# Shaping a minibinder against Treponema Cas2

The target was the CRISPR-associated protein Cas2 from Treponema, or possibly one domain of it. The binding site lay across several of its strands and the neighboring loops, a surface rich in aromatic and aliphatic side chains with some polar groups among them.

Target sequence: MFISVIIEPGGLDSGKMMVDILSRYGFQKIQRSCWESLKLNETELSALKKDLDRVTDYYDKIRIYQFPLNGLFVITEMKQKKWRKCCFNGTSRPKN

Starting minibinder, 89 residues: SRREIVQFAEQVRYGMRGLPREDGKAILKGYARYRRAQGMSPEEARELVRQAAEVLAASGSPEFRELAAMMLEVVEELKEEEAEEAASQ

Predicted structure:
Amino acid sequence: MFISVIIEPGGLDSGKMMVDILSRYGFQKIQRSCWESLKLNETELSALKKDLDRVTDYYDKIRIYQFPLNGLFVITEMKQKKWRKCCFNGTSRPKN
Amino acid sequence: SRREIVQFAEQVRYGMRGLPREDGKAILKGYARYRRAQGMSPEEARELVRQAAEVLAASGSPEFRELAAMMLEVVEELKEEEAEEAASQ
């Protein structure tokens, strides 16, 4: 699947560790805070989140955008050491 | 399809909240490249983004109009990148 990751490091040490992890997973830096992968699967994504969680602190922020084949735009966010999944269930509003 | 366009517009509105403009553009360009890799023509991928921008602009909100303007910049930049790619062949 296609994945974009936005990182906002709270400090230099955690920022470097996040970058090292993203590089090991084969992410390509597109610009200052934006990383992109074309071939991560769900198992690898779960492992990535665990690795990022181990090296981040309270002030680090991460946002993950998933683009599955069915077009569902899934957003996962880490803030204050908590992971939250924000996805639309087909649509965020009733069908008309 | 119109339903797909509206759904994409809603996803962009939600997903781009709080992002710097350049990050939002990079993500949308990545999405367009992804849709092309899945079989959508470059023109269709740009049209998807352009039509979603129209949906957001039609809401009348200044916030949504600014988001739509950013999306139209993406459309133009994708056209330029595609022209450069063609010239490199």
């Amino acid at each position: 699947m296609f994945i974009s990751v936005i990182i906002e490091p709270g400090g230099l040490d955690s920022g470097k560790m996040m970058v090292d992890i993203l590089s090991r997973y084969g992410f390509q830096k597109i610009q200052r805070s934006c990383w992109e992968s074309l071939k991560l699967n769900e198992t690898e994504l779960s492992a990535l989140k665990k690795d990022l969680d181990r090296v981040t602190d309270y002030y680090d922020k991460i946002r993950i955008y998933q683009f599955p084949l069915n077009g569902l735009f899934v957003i996962t966010e880490m803030k204050q050491k908590k992971w939250r999944k924000c996805c639309f269930n087909g649509t965020s509003r009733p069908k008309n | 399809s119109r339903r797909e366009i509206v759904q994409f517009a809603e996803q962009v509105r939600y997903g781009m909240r709080g992002l710097p403009r350049e990050d939002g553009k990079a993500i949308l360009k990545g999405y367009a490249r992804y849709r092309r890799a899945q079989g959508m023509s470059p023109e269709e991928a740009r049209e998807l983004v352009r039509q979603a921008a129209e949906v957001l602009a039609a809401s009348g909100s200044p916030e949504f109009r600014e988001l739509a303007a950013m999306m139209l910049e993406v459309v133009e930049e994708l056209k330029e990148e595609e022209a450069e790619e063609a010239a490199s062949q």

All structures and binding effects described here were predicted by computer, and none was measured.

The starting binder used two helices and the loop between them. On helix 1, its Gln11 and Tyr14 rested against target Phe88 and nearby residues. On helix 2, its Ile27, Tyr31 and Tyr34 gathered around target Phe67, while its Asp23 hydrogen-bonded to target Gln31 and Ser33 and its Arg33 formed a salt bridge with target Glu36.

Round 1. With Glu10Gln and Ala26Tyr, predicted binding was much weaker. Ala26, on helix 2, had sat against target Gln31 and Cys34, whereas Glu10, on helix 1, only grazed target Phe88. A tyrosine may have been too large for the alanine's space, but the variant could not be placed reliably on the target. The starting design remained the current lead.

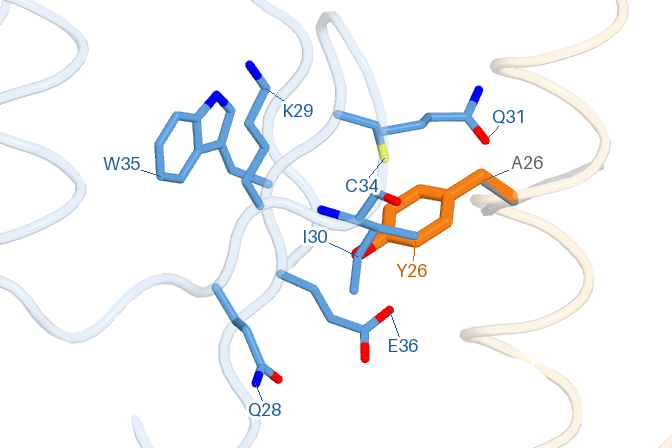
Ala26Tyr laid onto the earlier pose, with the old side chain gray, the new one orange and target residues, including Gln31 and Cys34, blue. Throughout, dashed lines are the polar contacts of just the one model drawn; only those that persist from model to model count as bonds in the text.

Round 2. Gly15Leu and Tyr34Asn were predicted to diminish binding sharply. Gly15, at the end of helix 1, had made a backbone hydrogen bond to target Tyr65. Tyr34 had lain against target Phe2 and Phe67 and bonded to the latter's backbone. No dependable complex emerged, so crowding at position 15 and loss of the ring at 34 were both possible causes.

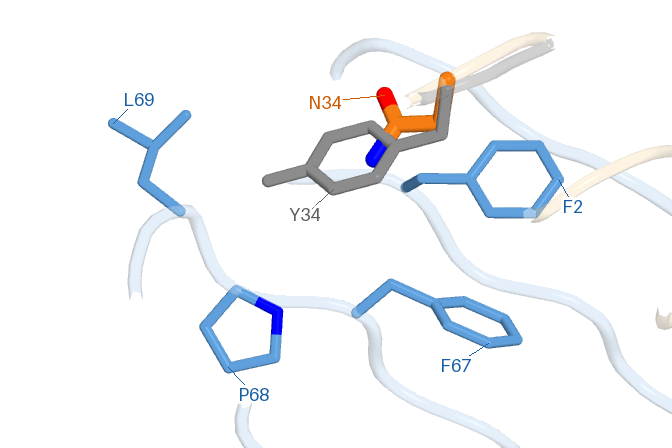
Tyr34Asn laid onto the earlier pose, beside target Phe2 and Phe67.

Round 3. Tyr14Thr with Gly30Ile made predicted binding far weaker. Tyr14 had covered target Ile75, Cys86 and Phe88, a span threonine could hardly match. Gly30, on helix 2, had just brushed target Phe2 and Glu36, and isoleucine might not have fitted there. The variant's position was too uncertain to check either idea.

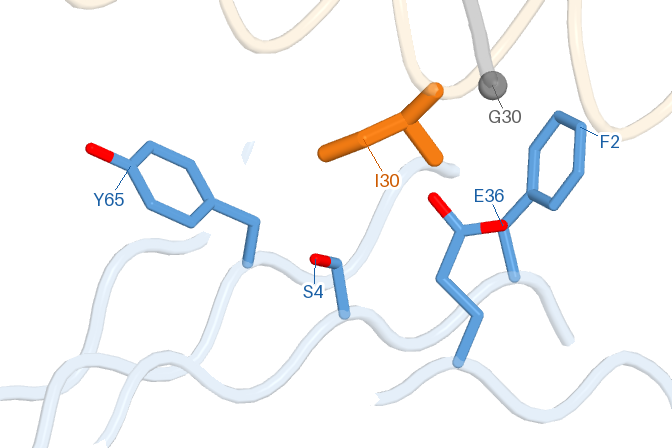
Gly30Ile with target Phe2, Ser4, Glu36 and Tyr65.

Round 4. Glu10Gly, Leu19Val and Ala26Gly were predicted to diminish binding. Each shortened a side chain, including that of Leu19, which had reached from the loop to target Ile6 and Tyr65. Lost packing and glycine's tendency to loosen helices were plausible reasons, though there was no trustworthy bound structure to inspect.

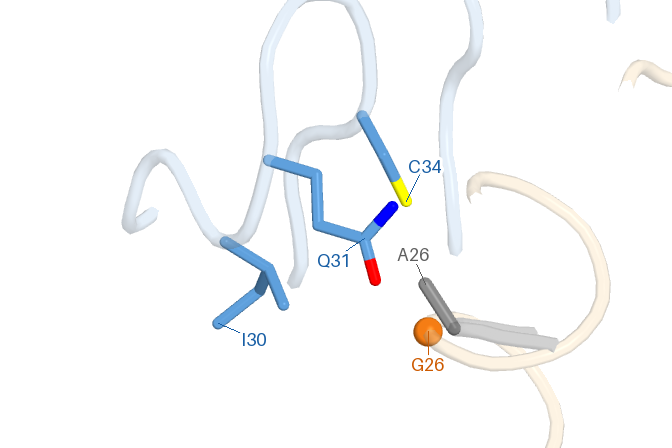
Ala26Gly beside target Ile30, Gln31 and Cys34.

Round 5. After Phe8Leu, Arg17Gln and Glu22Leu, predicted binding was stronger. On helix 1, Leu8 met target Phe73, whereas the phenylalanine had lacked a stable partner. Binder Gln7 also gained contact with that ring and a hydrogen bond to the backbone of target Gly71, suggesting a better-seated helix. In the loop, Gln17 lost the backbone bond to target Arg63, while Leu22, on helix 2, kept the one to target Gln31. The three mutations, their separate effects unknown, entered the current lead together.

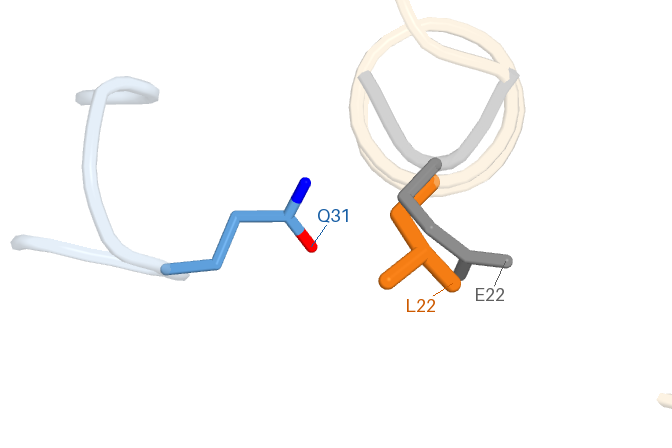
Glu22Leu next to target Gln31.

Round 6. Leu8Tyr, Glu10Tyr and Leu22His left predicted binding about the same. Position 8 let go of target Phe73, and position 10 traded target Phe88 for a glancing touch on Gly90, while His22 preserved the backbone bond. New contacts from binder Tyr34 and Gln38 to target Leu69 may have offset the losses. The current lead was retained.

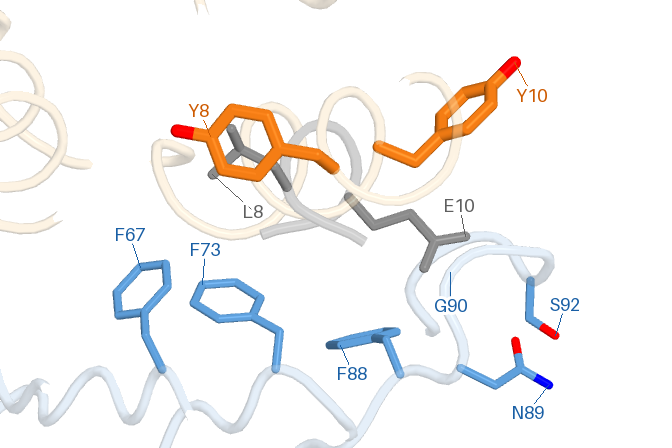
Glu10Tyr and Leu8Tyr near target Phe73, Phe88 and Gly90.

Round 7. Gly15Ala and Asp23Gln were predicted to diminish binding greatly. In the current lead, the Gly15 backbone bonded to target Arg63 and Tyr65, and Asp23 touched target Ile6 and bonded to Gln31. The variant had no convincing placement. Perhaps even a methyl group was too much at position 15, or glutamine was too long at 23.

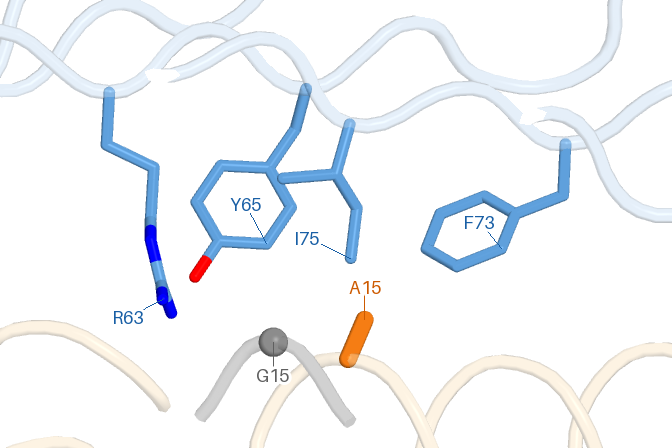
Gly15Ala with target Arg63, Tyr65, Phe73 and Ile75.

Round 8. Leu22Glu plus Tyr34Val gave much weaker predicted binding. Glu22 held the same backbone bond to target Gln31. Tyr34 had spanned target Met1, Phe2 and Leu38, whereas valine met Phe2 and Phe67. The binder also shifted, pulling its Gln7 and Leu8 off target Phe73, so the large ring may have helped set the orientation of the whole interface.

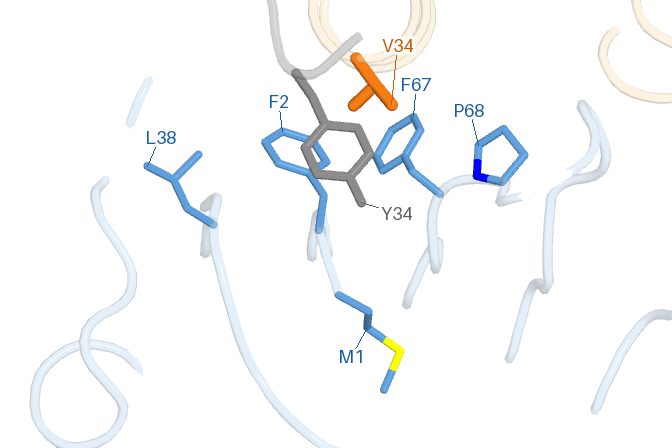
Tyr34Val among target Met1, Phe2, Leu38 and Phe67.

Round 9. With Leu22Asn and Asp23Asn, predicted binding was essentially unchanged. Asn22 maintained the backbone bond to target Gln31, and Asn23 stayed against target Ile6 while hydrogen-bonding to Gln31 and Ser33. Asparagine is close to aspartate in shape, which suggested that size and polarity mattered more at position 23 than charge. Neither mutation was carried forward.

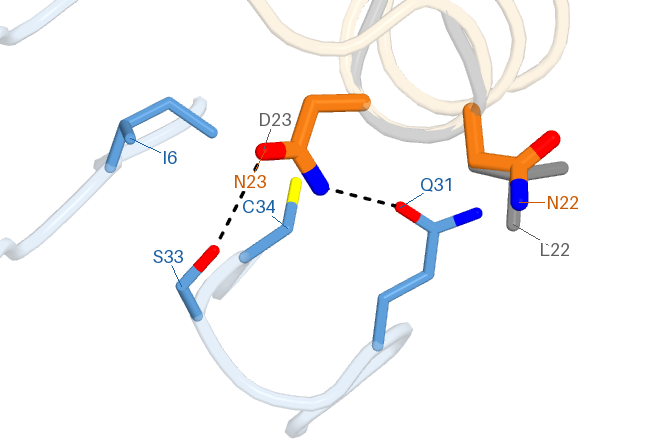
Asp23Asn and Leu22Asn beside target Ile6, Gln31 and Ser33.

Round 10. Glu4Tyr and Leu22Val were predicted to diminish binding substantially. Glu4, early in helix 1, had leaned on target Phe73, but tyrosine only skimmed the target loop from Asn70 to Leu72. Binder Gln7 and Leu8 lost that phenylalanine too. Val22 kept its backbone bond, so disruption of helix 1 seemed the likelier cause, although valine is also a poorer helix former than leucine.

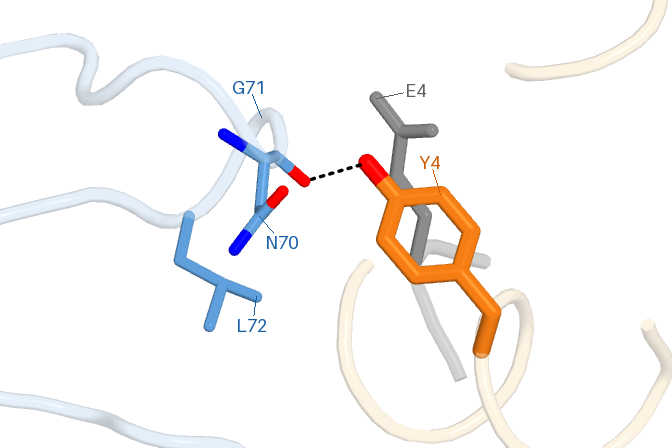
Glu4Tyr near target Asn70, Gly71 and Leu72, with the old binder laid onto the new pose.

Round 11. Glu10Thr and Met16Phe were predicted to boost binding. Both positions kept their partners, target Phe88 for residue 10 and target Tyr65 for loop residue 16. An uncharged threonine and a rigid ring may have suited those aromatic neighbors better. Binder Gln17 also gained a backbone bond to target Arg63, and binder Arg35 reached target Leu69. This variant became the current lead.

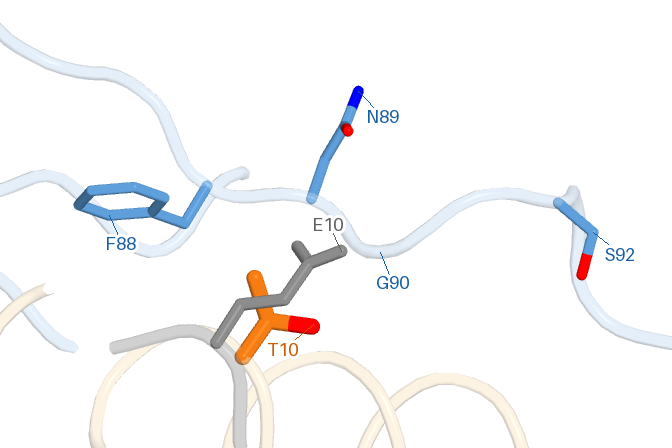
Glu10Thr with target Phe88, Asn89, Gly90 and Ser92.

Round 12. Phe16Met combined with Ile27Gln made predicted binding far weaker. Methionine lost steady contact with target Tyr65. Ile27 had nestled among target Ser4, Ile6, Tyr65 and Phe67, and glutamine gave up Ile6 and Phe67 while hydrogen-bonding to Ser4. That bond probably did not repay the cost of putting an amide in a largely hydrophobic patch.

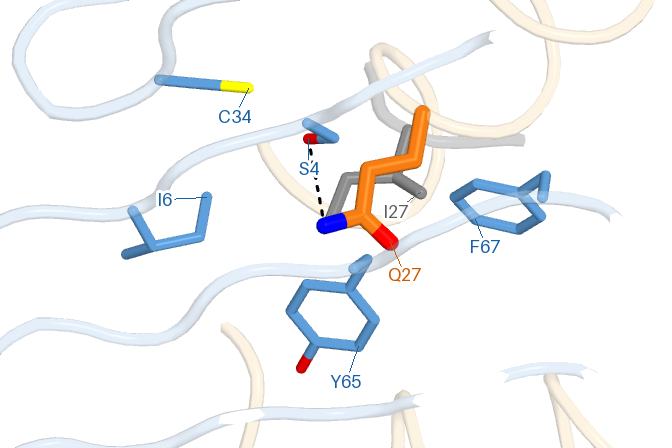
Ile27Gln among target Ser4, Ile6, Tyr65 and Phe67.

Round 13. With Gln11Val and Ala37Met, predicted binding was stronger. Gln11 had contacted target Tyr65, Phe67, Phe73 and Ile75, and valine settled among Phe67, Phe73 and Phe88, a natural setting for a nonpolar group. On helix 2, methionine extended to target Leu38, where alanine had made no lasting contact. Either or both could have helped, and both joined the current lead.

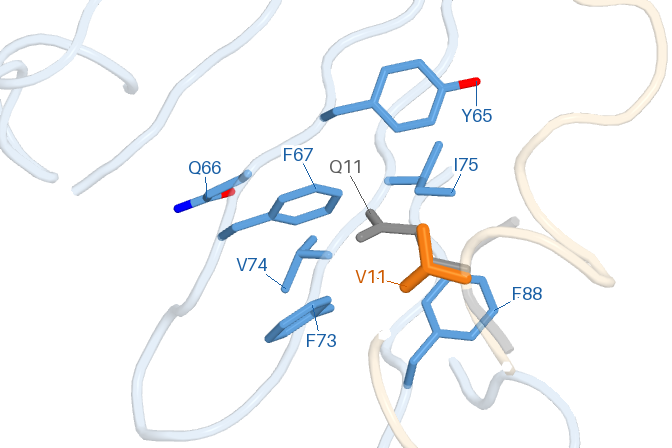
Gln11Val among target Phe67, Phe73, Ile75 and Phe88.

Round 14. Val11Ala, Phe16Ala and Gln17Arg were predicted to diminish binding steeply. Ala11 retained target Phe73 but lost Phe67 and Phe88, Ala16 fell short of target Tyr65, and Arg17 lacked the backbone bond to target Arg63. The alanines likely left too little side chain to cover the aromatic surface.

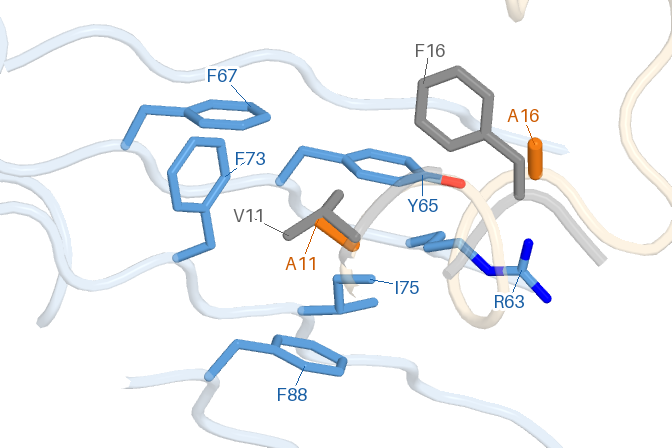
Val11Ala and Phe16Ala with target Tyr65, Phe67, Phe73 and Phe88.

Round 15. Thr10Val, Tyr14Leu and Tyr34Ile led to much weaker predicted binding. Thr10 had touched target Phe88, and Tyr14 had lain along target Phe88, Arg93 and Pro94, but neither replacement held a consistent contact. Ile34 kept only target Phe2. Hydrophobicity alone apparently could not replace the reach and flat faces of the tyrosines.

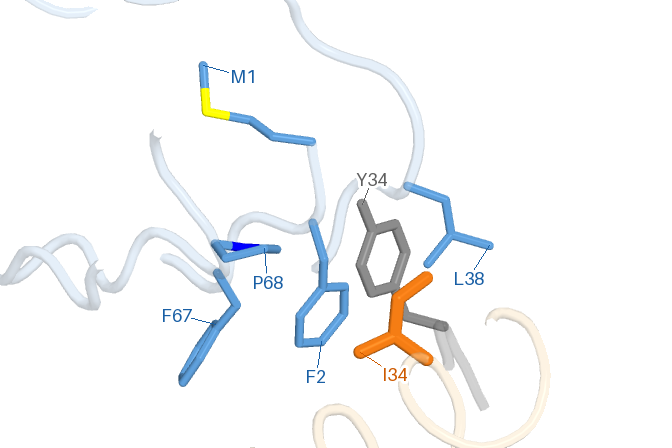
Tyr34Ile near target Met1, Phe2 and Leu38.

Round 16. Gln7Phe and Tyr34His were predicted to diminish binding by a wide margin. Gln7 had hydrogen-bonded to the backbones of target Gly71 and Phe88. Phenylalanine lay against target Phe73 and Gly90, but its side chain could not form those bonds. His34 held target Phe2 while losing Met1 and Leu38. Both losses may have counted, and the current lead stood.

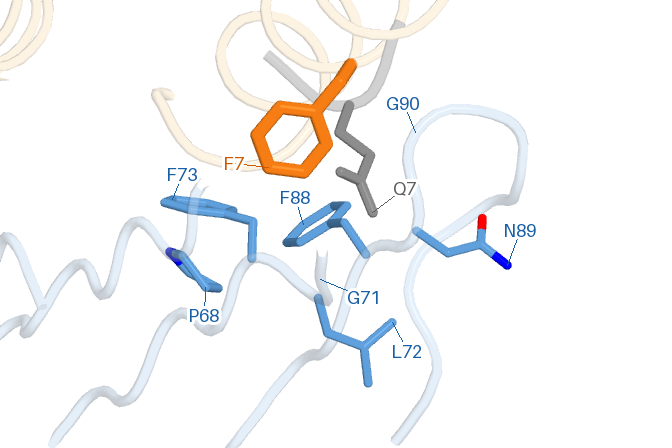
Gln7Phe with target Gly71, Phe73, Phe88 and Gly90.

The best design overall came from round 13, and its predicted binding was far stronger than that of the start. It carried Phe8Leu, Glu10Thr, Gln11Val, Met16Phe, Arg17Gln, Glu22Leu and Ala37Met.

Final sequence: SRREIVQLATVVRYGFQGLPRLDGKAILKGYARYRRMQGMSPEEARELVRQAAEVLAASGSPEFRELAAMMLEVVEELKEEEAEEAASQ

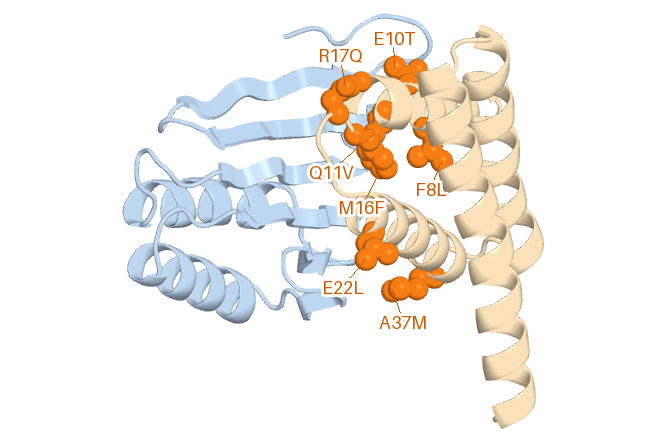
The final complex, with the target pale blue, the binder pale orange and side chains that differ from the start as orange spheres.

Because mutations always came in groups, what this target wanted at each position had to be inferred. Above all, the predictions favored well-fitted nonpolar cover for its hydrophobic surface: binder Leu8 and Val11 around target Phe73, Phe16 on target Tyr65, Ile27 over target Ile6 and Phe67, and Met37 on target Leu38. They favored keeping the binder's tyrosines at 14 and 34, with threonine at 10 beside target Phe88. Binder Leu19, Tyr31 and the salt-bridging Arg33 also lined the interface, though the last two were never varied.

Among the binder's polar residues, the predictions favored glutamine at 7 to bond with the target backbone and a short aspartate or asparagine at 23. Position 22 bonded through its backbone and accepted several side chains. The changes to avoid, as modelled, were added bulk at binder positions 15, 26 and 30, aromatic rings at 4 and 7, a polar group at 27, alanines at 11 and 16, and smaller substitutes for Tyr14 or Tyr34.